Interviewer: The target is Activator of Hsp90 ATPase homologue 1/2-like C-terminal domain-containing protein: MSDPTLTDHSTTAEIHVARPPQVVWAELMHPSARWMLGMNVETDFMPGSPVTFEGHYMGREFADWGTVVAVERPRLLHFTHFSPTMGLPDVPENYHDIAITLEPDDSGTRVRVVERNIETADRAERAHALWTKALATLAGHD

The starting antibody Fv is: VH: QVQLVQSGAEVKKPGASVKVSCKASGYSILFAFIHWVRQAPGQGLEWMGYIILARAITKYNEKFRGKATMTSDTSASTAYMELSSLRSDDTAVYYCARQRQGETAMDYWGQGTTVTVSS VL: DIVMTQSPSTLSASVGDRVTITCKASQDISDLLAWYQQKPGKAPKLLISDASTLESGVPSRFSGSGSGTEFTLTISSLQPDDFATYFCQQAGDYPRTFGQGTKLEIK

Co-folded model of the target and the binder:
């Protein structure tokens, strides 16, 4: 049985990208990667290192942060995420958990994003919409 | 009410360094963008960079990378900017200014710190 | 870097005049523009954010308009307290950049 105090709304978004996993991985890791809704992602991609997300979304400027949990090239990027706009204290239990996986298939790469520890169902639904848009950009559907 | 109070005027010789402080009050300053902006005598405003106190997250105007170092003391609600290897053209008023998360403008400014570099 | 060009550099006007200051961006910045007022020896004061949003406590004679690359600050009836230097600032990209300023002087 899951722990009710640790659930825990989550969301999953997925897309197929017609490029091999190594290419998709290089796009995700590019220092100027704009697929995350135009945000700049800054990190050395070493487990335990900080990661920052800075940029504009819908004409408003945000800076979010987290910690790299795991990097398994070219298939897994796992990090935590905290947004100051959540109105919560900056403590570990208020961080979201984000895992991005790349699985090869016959025609490219299946990219899957799972975000966990979301405060509410409404926030999880908004997160799903944002990830779906970001994945569409990564796939070149924009 | 939000207030940004900066350290006092400094007179320095070329080659020295100076550390300007910007002490903030108010709950929202911890996560805000604290910008540093300079104004040389009779000149306009020039953006130098920002720091977010909570995690010392910085972004620099590349023109000032290596010249300016921005740091913070979260427990003291204070942002710092250190200028190294001072030259006479570093003479200016240096401002800190707040921009809240989700906003685009600098809504509160410190009173400014005059740094004068002369032999 | 996004270059912000203000016009005029100096504007002479009398109390009661309607004055207009223009700011042009070297690229599209949507409505991501702020206007600041600065008096001698003082820090800048935010007047307008997002091209047209008047900040709390700023007199209603101040207004802003524009989007894309061209923006205007208007003072509908100039008061003695309004003689100052005005700066625009773009928030569309980093580095943040300011216009060179418009000095508004008593005629």
């Amino acid at each position: 049985m899951s722990d009710p105090t640790l659930t825990d709304h989550s969301t999953t978004a997925e897309i197929h990208v017609a490029r091999p996993p190594q290419v998709v991985w290089a796009e995700l890791m590019h220092p100027s990667a704009r697929w995350m809704l135009g945000m700049n992602v800054e990190t050395d991609f070493m487990p335990g290192s900080p990661v920052t997300f800075e940029g504009h979304y819908m004409g408003r400027e945000f800076a979010d942060w987290g910690t790299v949990v795991a990097v398994e090239r070219p298939r897994l990027l796992h990090f935590t995420h905290f947004s100051p706009t959540m109105g919560l204290p900056d403590v570990p239990e208020n961080y979201h958990d984000i895992a991005i996986t790349l699985e090869p298939d016959d025609s490219g790469t299946r990219v899957r994003v799972v975000e966990r520890n979301i405060e509410t169902a409404d926030r999880a639904e908004r997160a799903h919409a944002l990830w779906t848009k970001a994945l569409a950009t990564l796939a070149g559907h924009d | 009410q939000v207030q940004l109070v900066q350290s006092g005027a400094e007179v320095k010789k070329p080659g020295a360094s100076v550390k300007v402080s910007c002490k903030a009050s108010g709950y929202s300053i911890l996560f805000a963008f604290i910008h540093w902006v300079r104004q040389a005598p009779g000149q306009g405003l020039e953006w130098m960079g920002y720091i977010i106190l909570a995690r010392a997250i910085t972004k620099y105007n590349e023109k000032f990378r290596g010249k300016a170092t921005m740091t913070s003391d979260t427990s003291a609600s204070t942002a710092y900017m250190e200028l190294s290897s001072l030259r006479s053209d570093d003479t200016a008023v240096y401002y800190c200014a707040r921009q809240r998360q989700g906003e685009t403008a600098m809504d509160y400014w410190g009173q400014g710190t005059t740094v004068t570099v002369s032999s | 870097d996004i270059v912000m060009t203000q016009s005029p550099s100096t504007l002479s006007a009398s109390v009661g005049d309607r004055v207009t200051i223009t700011c042009k961006a070297s690229q599209d910045i949507s409505d991501l523009l702020a206007w600041y007022q600065q008096k001698p020896g003082k820090a800048p004061k935010l007047l307008i954010s997002d091209a047209s949003t008047l900040e709390s406590g700023v007199p209603s004679r101040f207004s802003g308009s524009g989007s894309g690359t061209e923006f205007t600050l208007t003072i509908s009836s100039l008061q003695p307290d309004d003689f100052a230097t005005y700066f625009c600032q773009q928030a569309g990209d980093y580095p943040r950049t300011f216009g060179q300023g418009t000095k508004l002087e008593i005629k």

All structures and binding outcomes here are computed predictions, not measurements.

Numbering sequentially along each chain, with H: for heavy, L: for light and no prefix for the target, how would you characterise H:F33W?

Designer: Strongly unfavourable: predicted binding suffers badly. H:Phe33, in CDR-H1, lies against the strand residues Glu61, Phe62 and Ala63. Tryptophan gives no reliable pose, perhaps because its larger ring does not fit there.

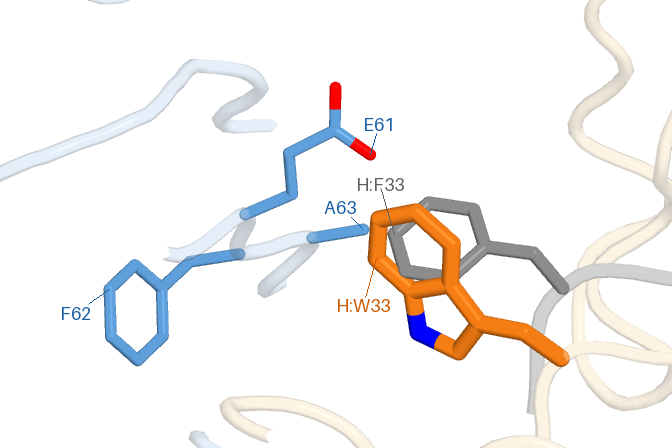
H:F33W beside Glu61, Phe62 and Ala63, with the old side chain gray, the new one orange and target residues blue. Each close-up shows one of several predicted models, with close polar atoms joined by dashes; a bond that most other predictions lack is treated as absent in the text.

Interviewer: Would H:F31V be a step backward?

Designer: Yes, modelled binding worsens. H:Phe31, also in CDR-H1, nestles among Trp65, Phe82, Pro84 and Asp90. Valine probably cannot span that largely hydrophobic patch, though its placement is uncertain. The starting design remains our template, the best so far.

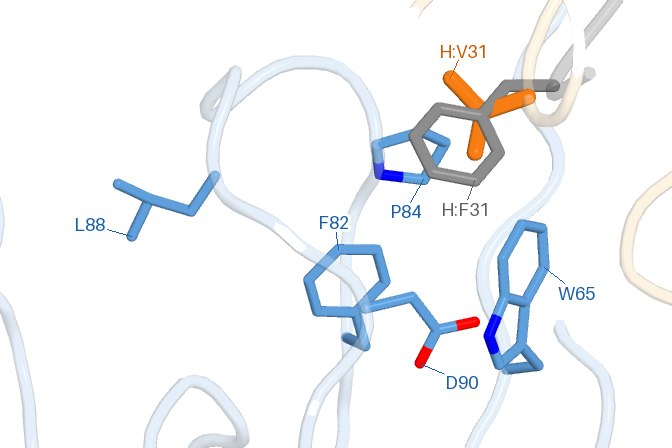
H:F31V with Trp65, Phe82, Pro84, Leu88 and Asp90.

Interviewer: Is L:G92K a gain, a loss or neutral?

Designer: A predicted gain, and it enters the template. Both glycine and lysine at this CDR-L3 position only graze His56. Elsewhere, H:Gln101 gains packing against Ala63, while L:Leu32 loses its contact with Gly59. The benefit may be indirect; these contacts do not clearly explain it.

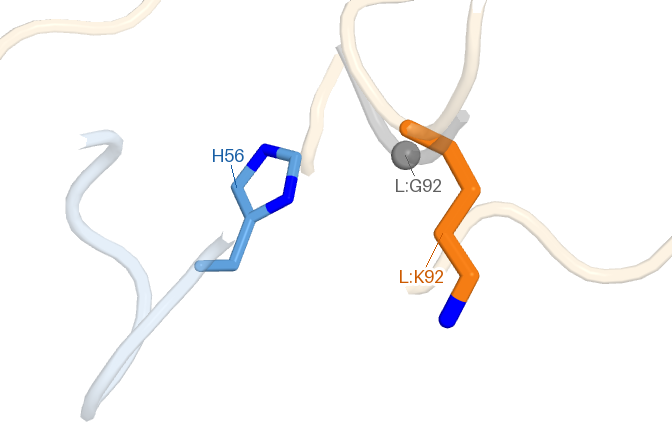
L:G92K beside His56.

Interviewer: Is H:F33I tolerated without loss of affinity?

Designer: No, predicted affinity falls sharply. The template's phenylalanine rests on Glu61 and Ala63, whereas the isoleucine variant cannot be placed confidently. Taken with tryptophan, this suggests the strand suits a flat ring of modest size, and hydrophobicity alone is insufficient.

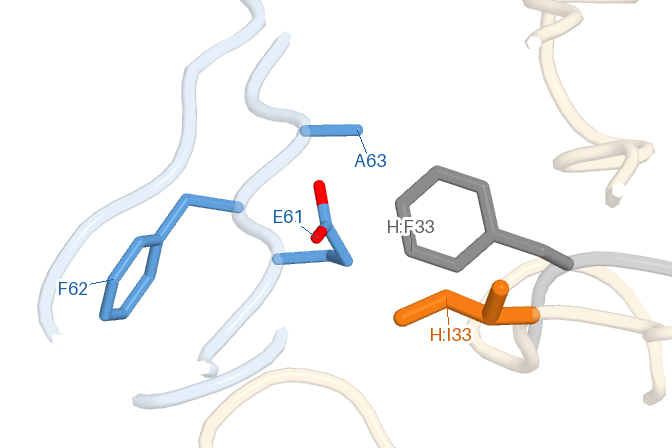
H:F33I with Glu61, Phe62 and Ala63.

Interviewer: What effect does H:R55Y have?

Designer: A very unfavourable one on computed binding. H:Arg55, in CDR-H2, lies against Trp65, forms a salt bridge with Asp90 and hydrogen-bonds to Tyr95. Tyrosine yields no dependable pose. It could in principle pack and hydrogen-bond, but it lacks the charge to pair with Asp90.

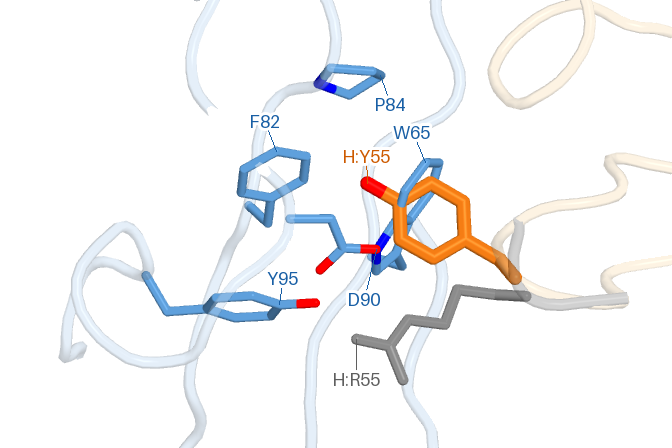
H:R55Y laid onto the template's pose, with Trp65, Phe82, Pro84, Asp90 and Tyr95.

Interviewer: Would H:I57G set the binder back?

Designer: Yes, a long way, in the prediction. H:Ile57, in CDR-H2, covers Thr52 and Trp65, and with glycine the binding geometry is uncertain. Removing the side chain probably sacrifices that packing and may also loosen the loop.

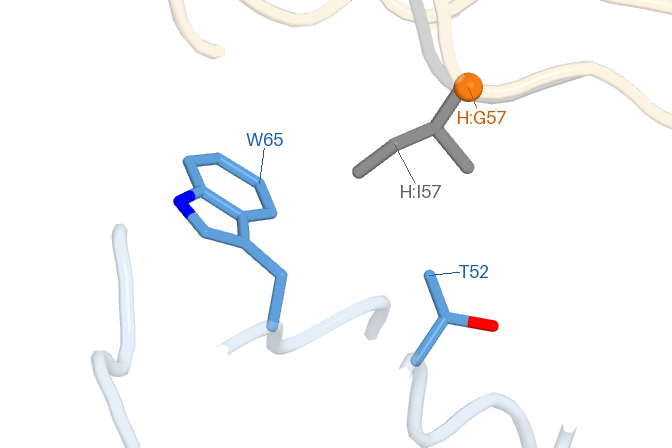
H:I57G laid onto the template's pose, with Thr52 and Trp65.

Interviewer: How would you label H:Y50N: gain, loss or neutral?

Designer: A predicted loss. H:Tyr50, in CDR-H2, only brushes Glu54, and asparagine makes no lasting target contact. So small a change explains little, although the ring might support neighbouring binder side chains.

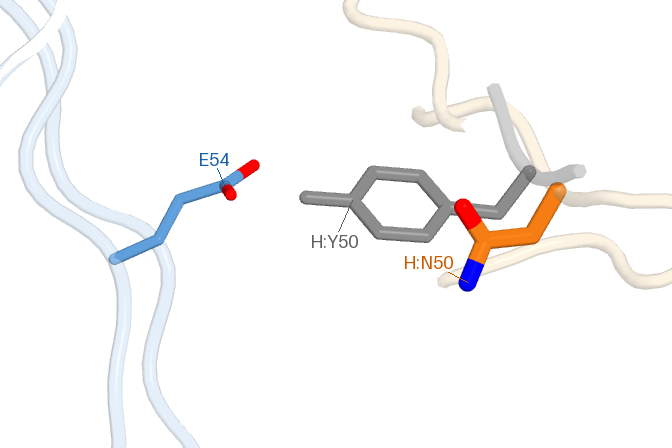
H:Y50N beside Glu54.

Interviewer: Does affinity hold with H:F31W?

Designer: No, expected affinity drops steeply. Phenylalanine's fit against Trp65, Phe82, Pro84 and Asp90 gives way to an uncertain pose. Since the smaller valine also loses, this patch seems to select for size and shape.

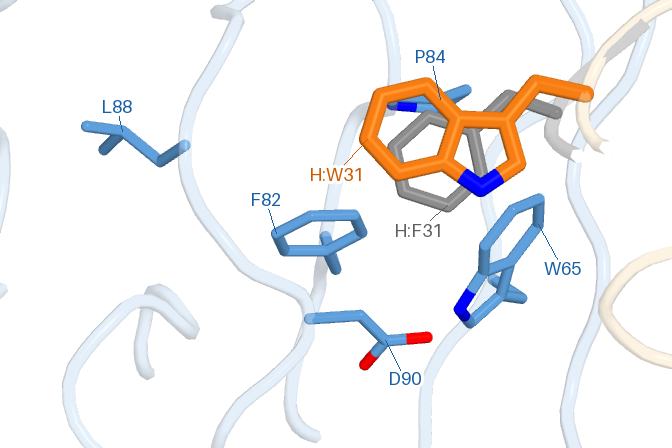
H:F31W with Trp65, Phe82, Pro84, Leu88 and Asp90.

Interviewer: Characterise the effect of L:Y94N.

Designer: Predicted binding suffers greatly. L:Tyr94, in CDR-L3, both presses against Glu61 and hydrogen-bonds to it. The variant has no trustworthy pose. Asparagine can donate hydrogen bonds, but is probably too short to replace tyrosine here.

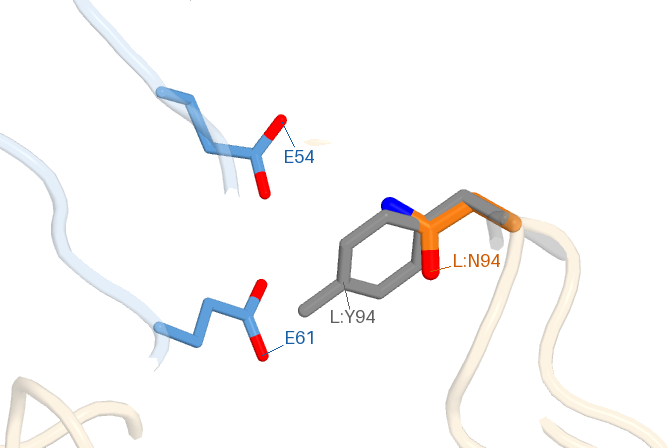
L:Y94N laid onto the template's pose, with Glu54 and Glu61.

Interviewer: Would H:R55F be a step backward?

Designer: Yes, modelled binding is far worse, with no convincing pose. Phenylalanine might still cover Trp65, but cannot reproduce arginine's bonds to Asp90 and Tyr95. Both aromatic substitutions remove the positive charge, which suggests the salt bridge matters.

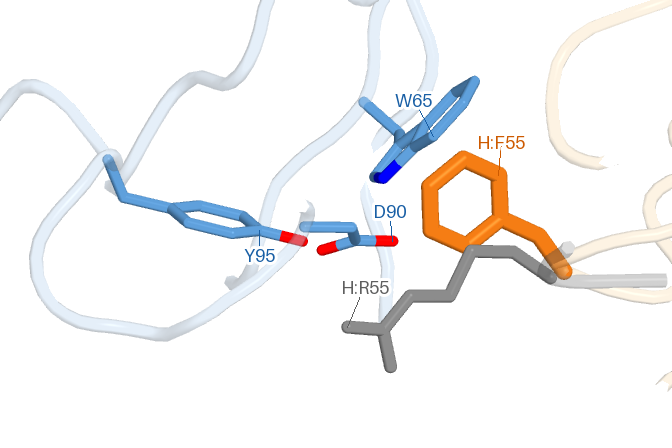
H:R55F laid onto the template's pose, with Trp65, Asp90 and Tyr95.

Interviewer: Gain, loss or neutral for L:R96N?

Designer: A computed loss. L:Arg96, in CDR-L3, forms a salt bridge with Glu61, while the shorter, neutral asparagine keeps no stable contact. The hydrogen bond from H:Gln99 to Glu61 and the packing of H:Gln101 against Ala63 also disappear, so the arginine may help position CDR-H3 on the strand.

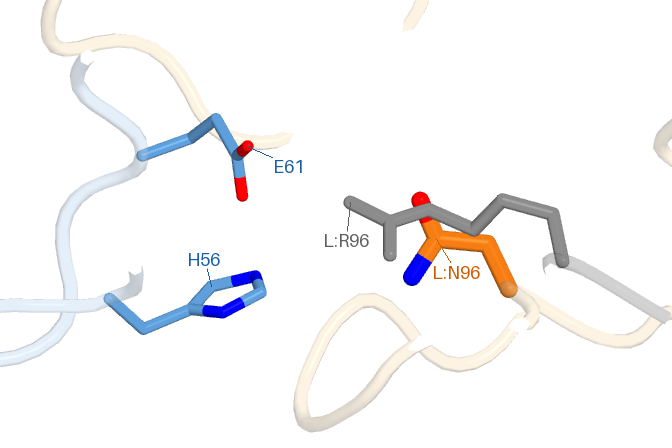
L:R96N with His56 and Glu61.

Interviewer: Is H:A32D tolerated?

Designer: Yes, and predicted affinity even improves, so it joins L:G92K in the template. The position lies between H:Phe31 and H:Phe33, but neither alanine nor aspartate consistently touches the target. The contacts leave this round unexplained.

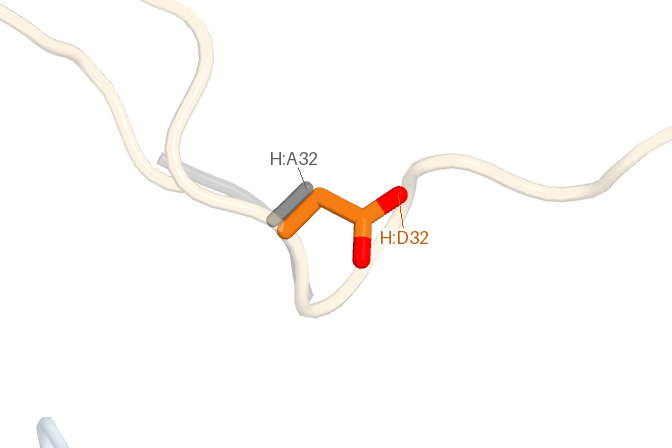
H:A32D, with no target residue close enough to draw.

Interviewer: How does L:Y94M affect binding?

Designer: Unfavourably, as modelled. Tyrosine's packing and hydrogen bond with Glu61 shrink to a glancing contact. Methionine offers length and asparagine polarity, but this position appears to need both, as tyrosine's ring and hydroxyl provide.

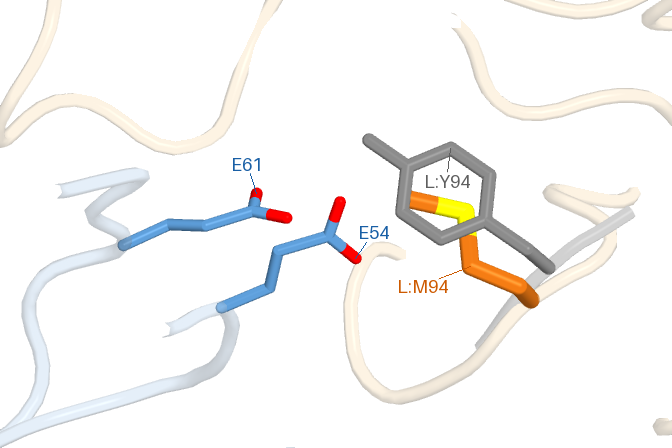
L:Y94M with Glu54 and Glu61.

Interviewer: Would H:F31G be a setback?

Designer: Yes, predicted binding worsens. Glycine only skims Trp65 and Pro84 and loses Phe82 and Asp90, presumably leaving the patch unfilled. Phenylalanine outperforms both the smaller residues and the larger one tried here.

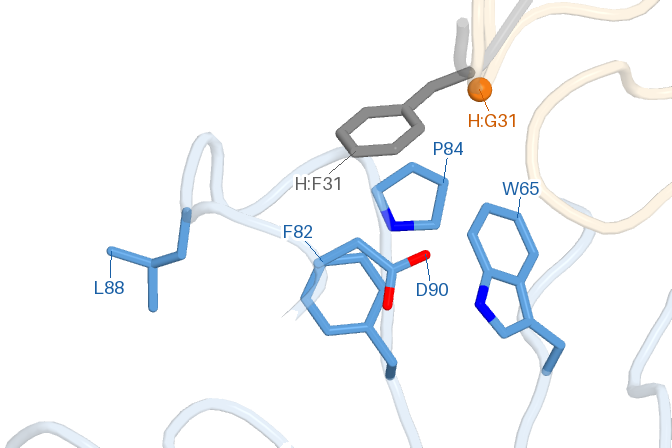
H:F31G with Trp65, Phe82, Pro84, Leu88 and Asp90.

Interviewer: Label H:T104N as gain, loss or neutral.

Designer: A predicted gain, and it is carried forward. H:Thr104, in CDR-H3, makes only faint contact with His56, Gly59, Arg60 and Glu61. Asparagine hydrogen-bonds to the backbone of Gly59 and Glu61. Its amide reaches farther than threonine's hydroxyl, which probably turns mere proximity into useful bonds.

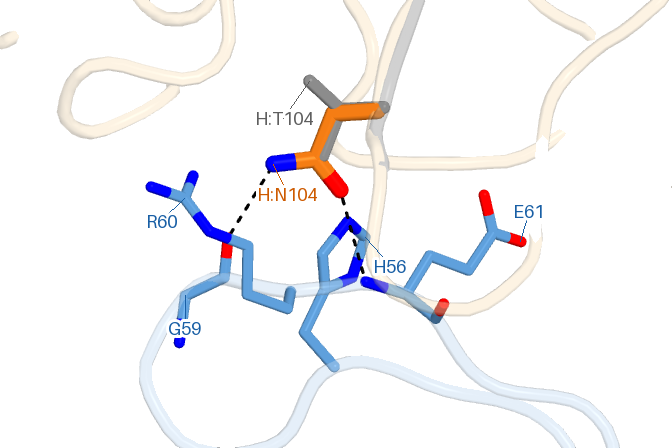
H:T104N with His56, Gly59, Arg60 and Glu61.

Interviewer: Which design is best overall?

Designer: The one combining L:G92K, H:A32D and H:T104N. It is predicted to bind far better than the start, with a confidently modelled interface: VH: QVQLVQSGAEVKKPGASVKVSCKASGYSILFDFIHWVRQAPGQGLEWMGYIILARAITKYNEKFRGKATMTSDTSASTAYMELSSLRSDDTAVYYCARQRQGENAMDYWGQGTTVTVSS VL: DIVMTQSPSTLSASVGDRVTITCKASQDISDLLAWYQQKPGKAPKLLISDASTLESGVPSRFSGSGSGTEFTLTISSLQPDDFATYFCQQAKDYPRTFGQGTKLEIK

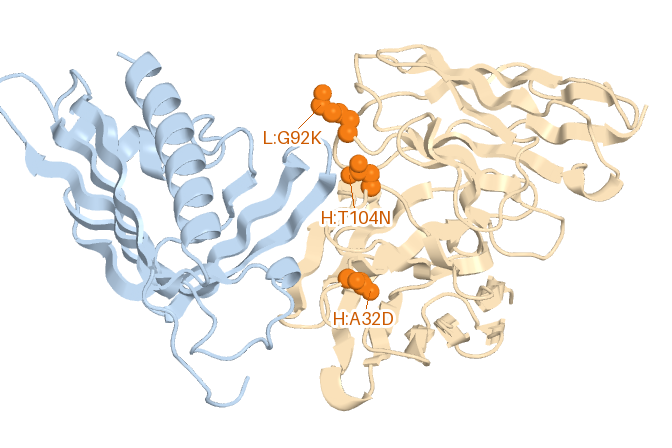
The final complex, with the target pale blue, the binder pale orange and side chains that differ from the start as orange spheres.

Interviewer: What does this target want from a binder?

Designer: The predictions favour engaging two regions. Around Trp65, they favour fitted hydrophobic packing from H:Phe31 and H:Ile57, with H:Arg55 supplying a positive charge for Asp90 and a hydrogen bond to Tyr95. H:Ile52 and H:Ala54 also contact Trp65, but no round tests them.

Around Glu61, they favour the flat ring of H:Phe33, the ring and hydroxyl of L:Tyr94, the charge of L:Arg96 and the backbone-binding amide of H:Asn104. They also prefer H:Asp32, H:Tyr50 and L:Lys92, despite little or no direct contact.

They argue against enlarging either phenylalanine to tryptophan, trimming the packing side chains, or removing the charged and hydrogen-bonding partners of Glu61 and Asp90.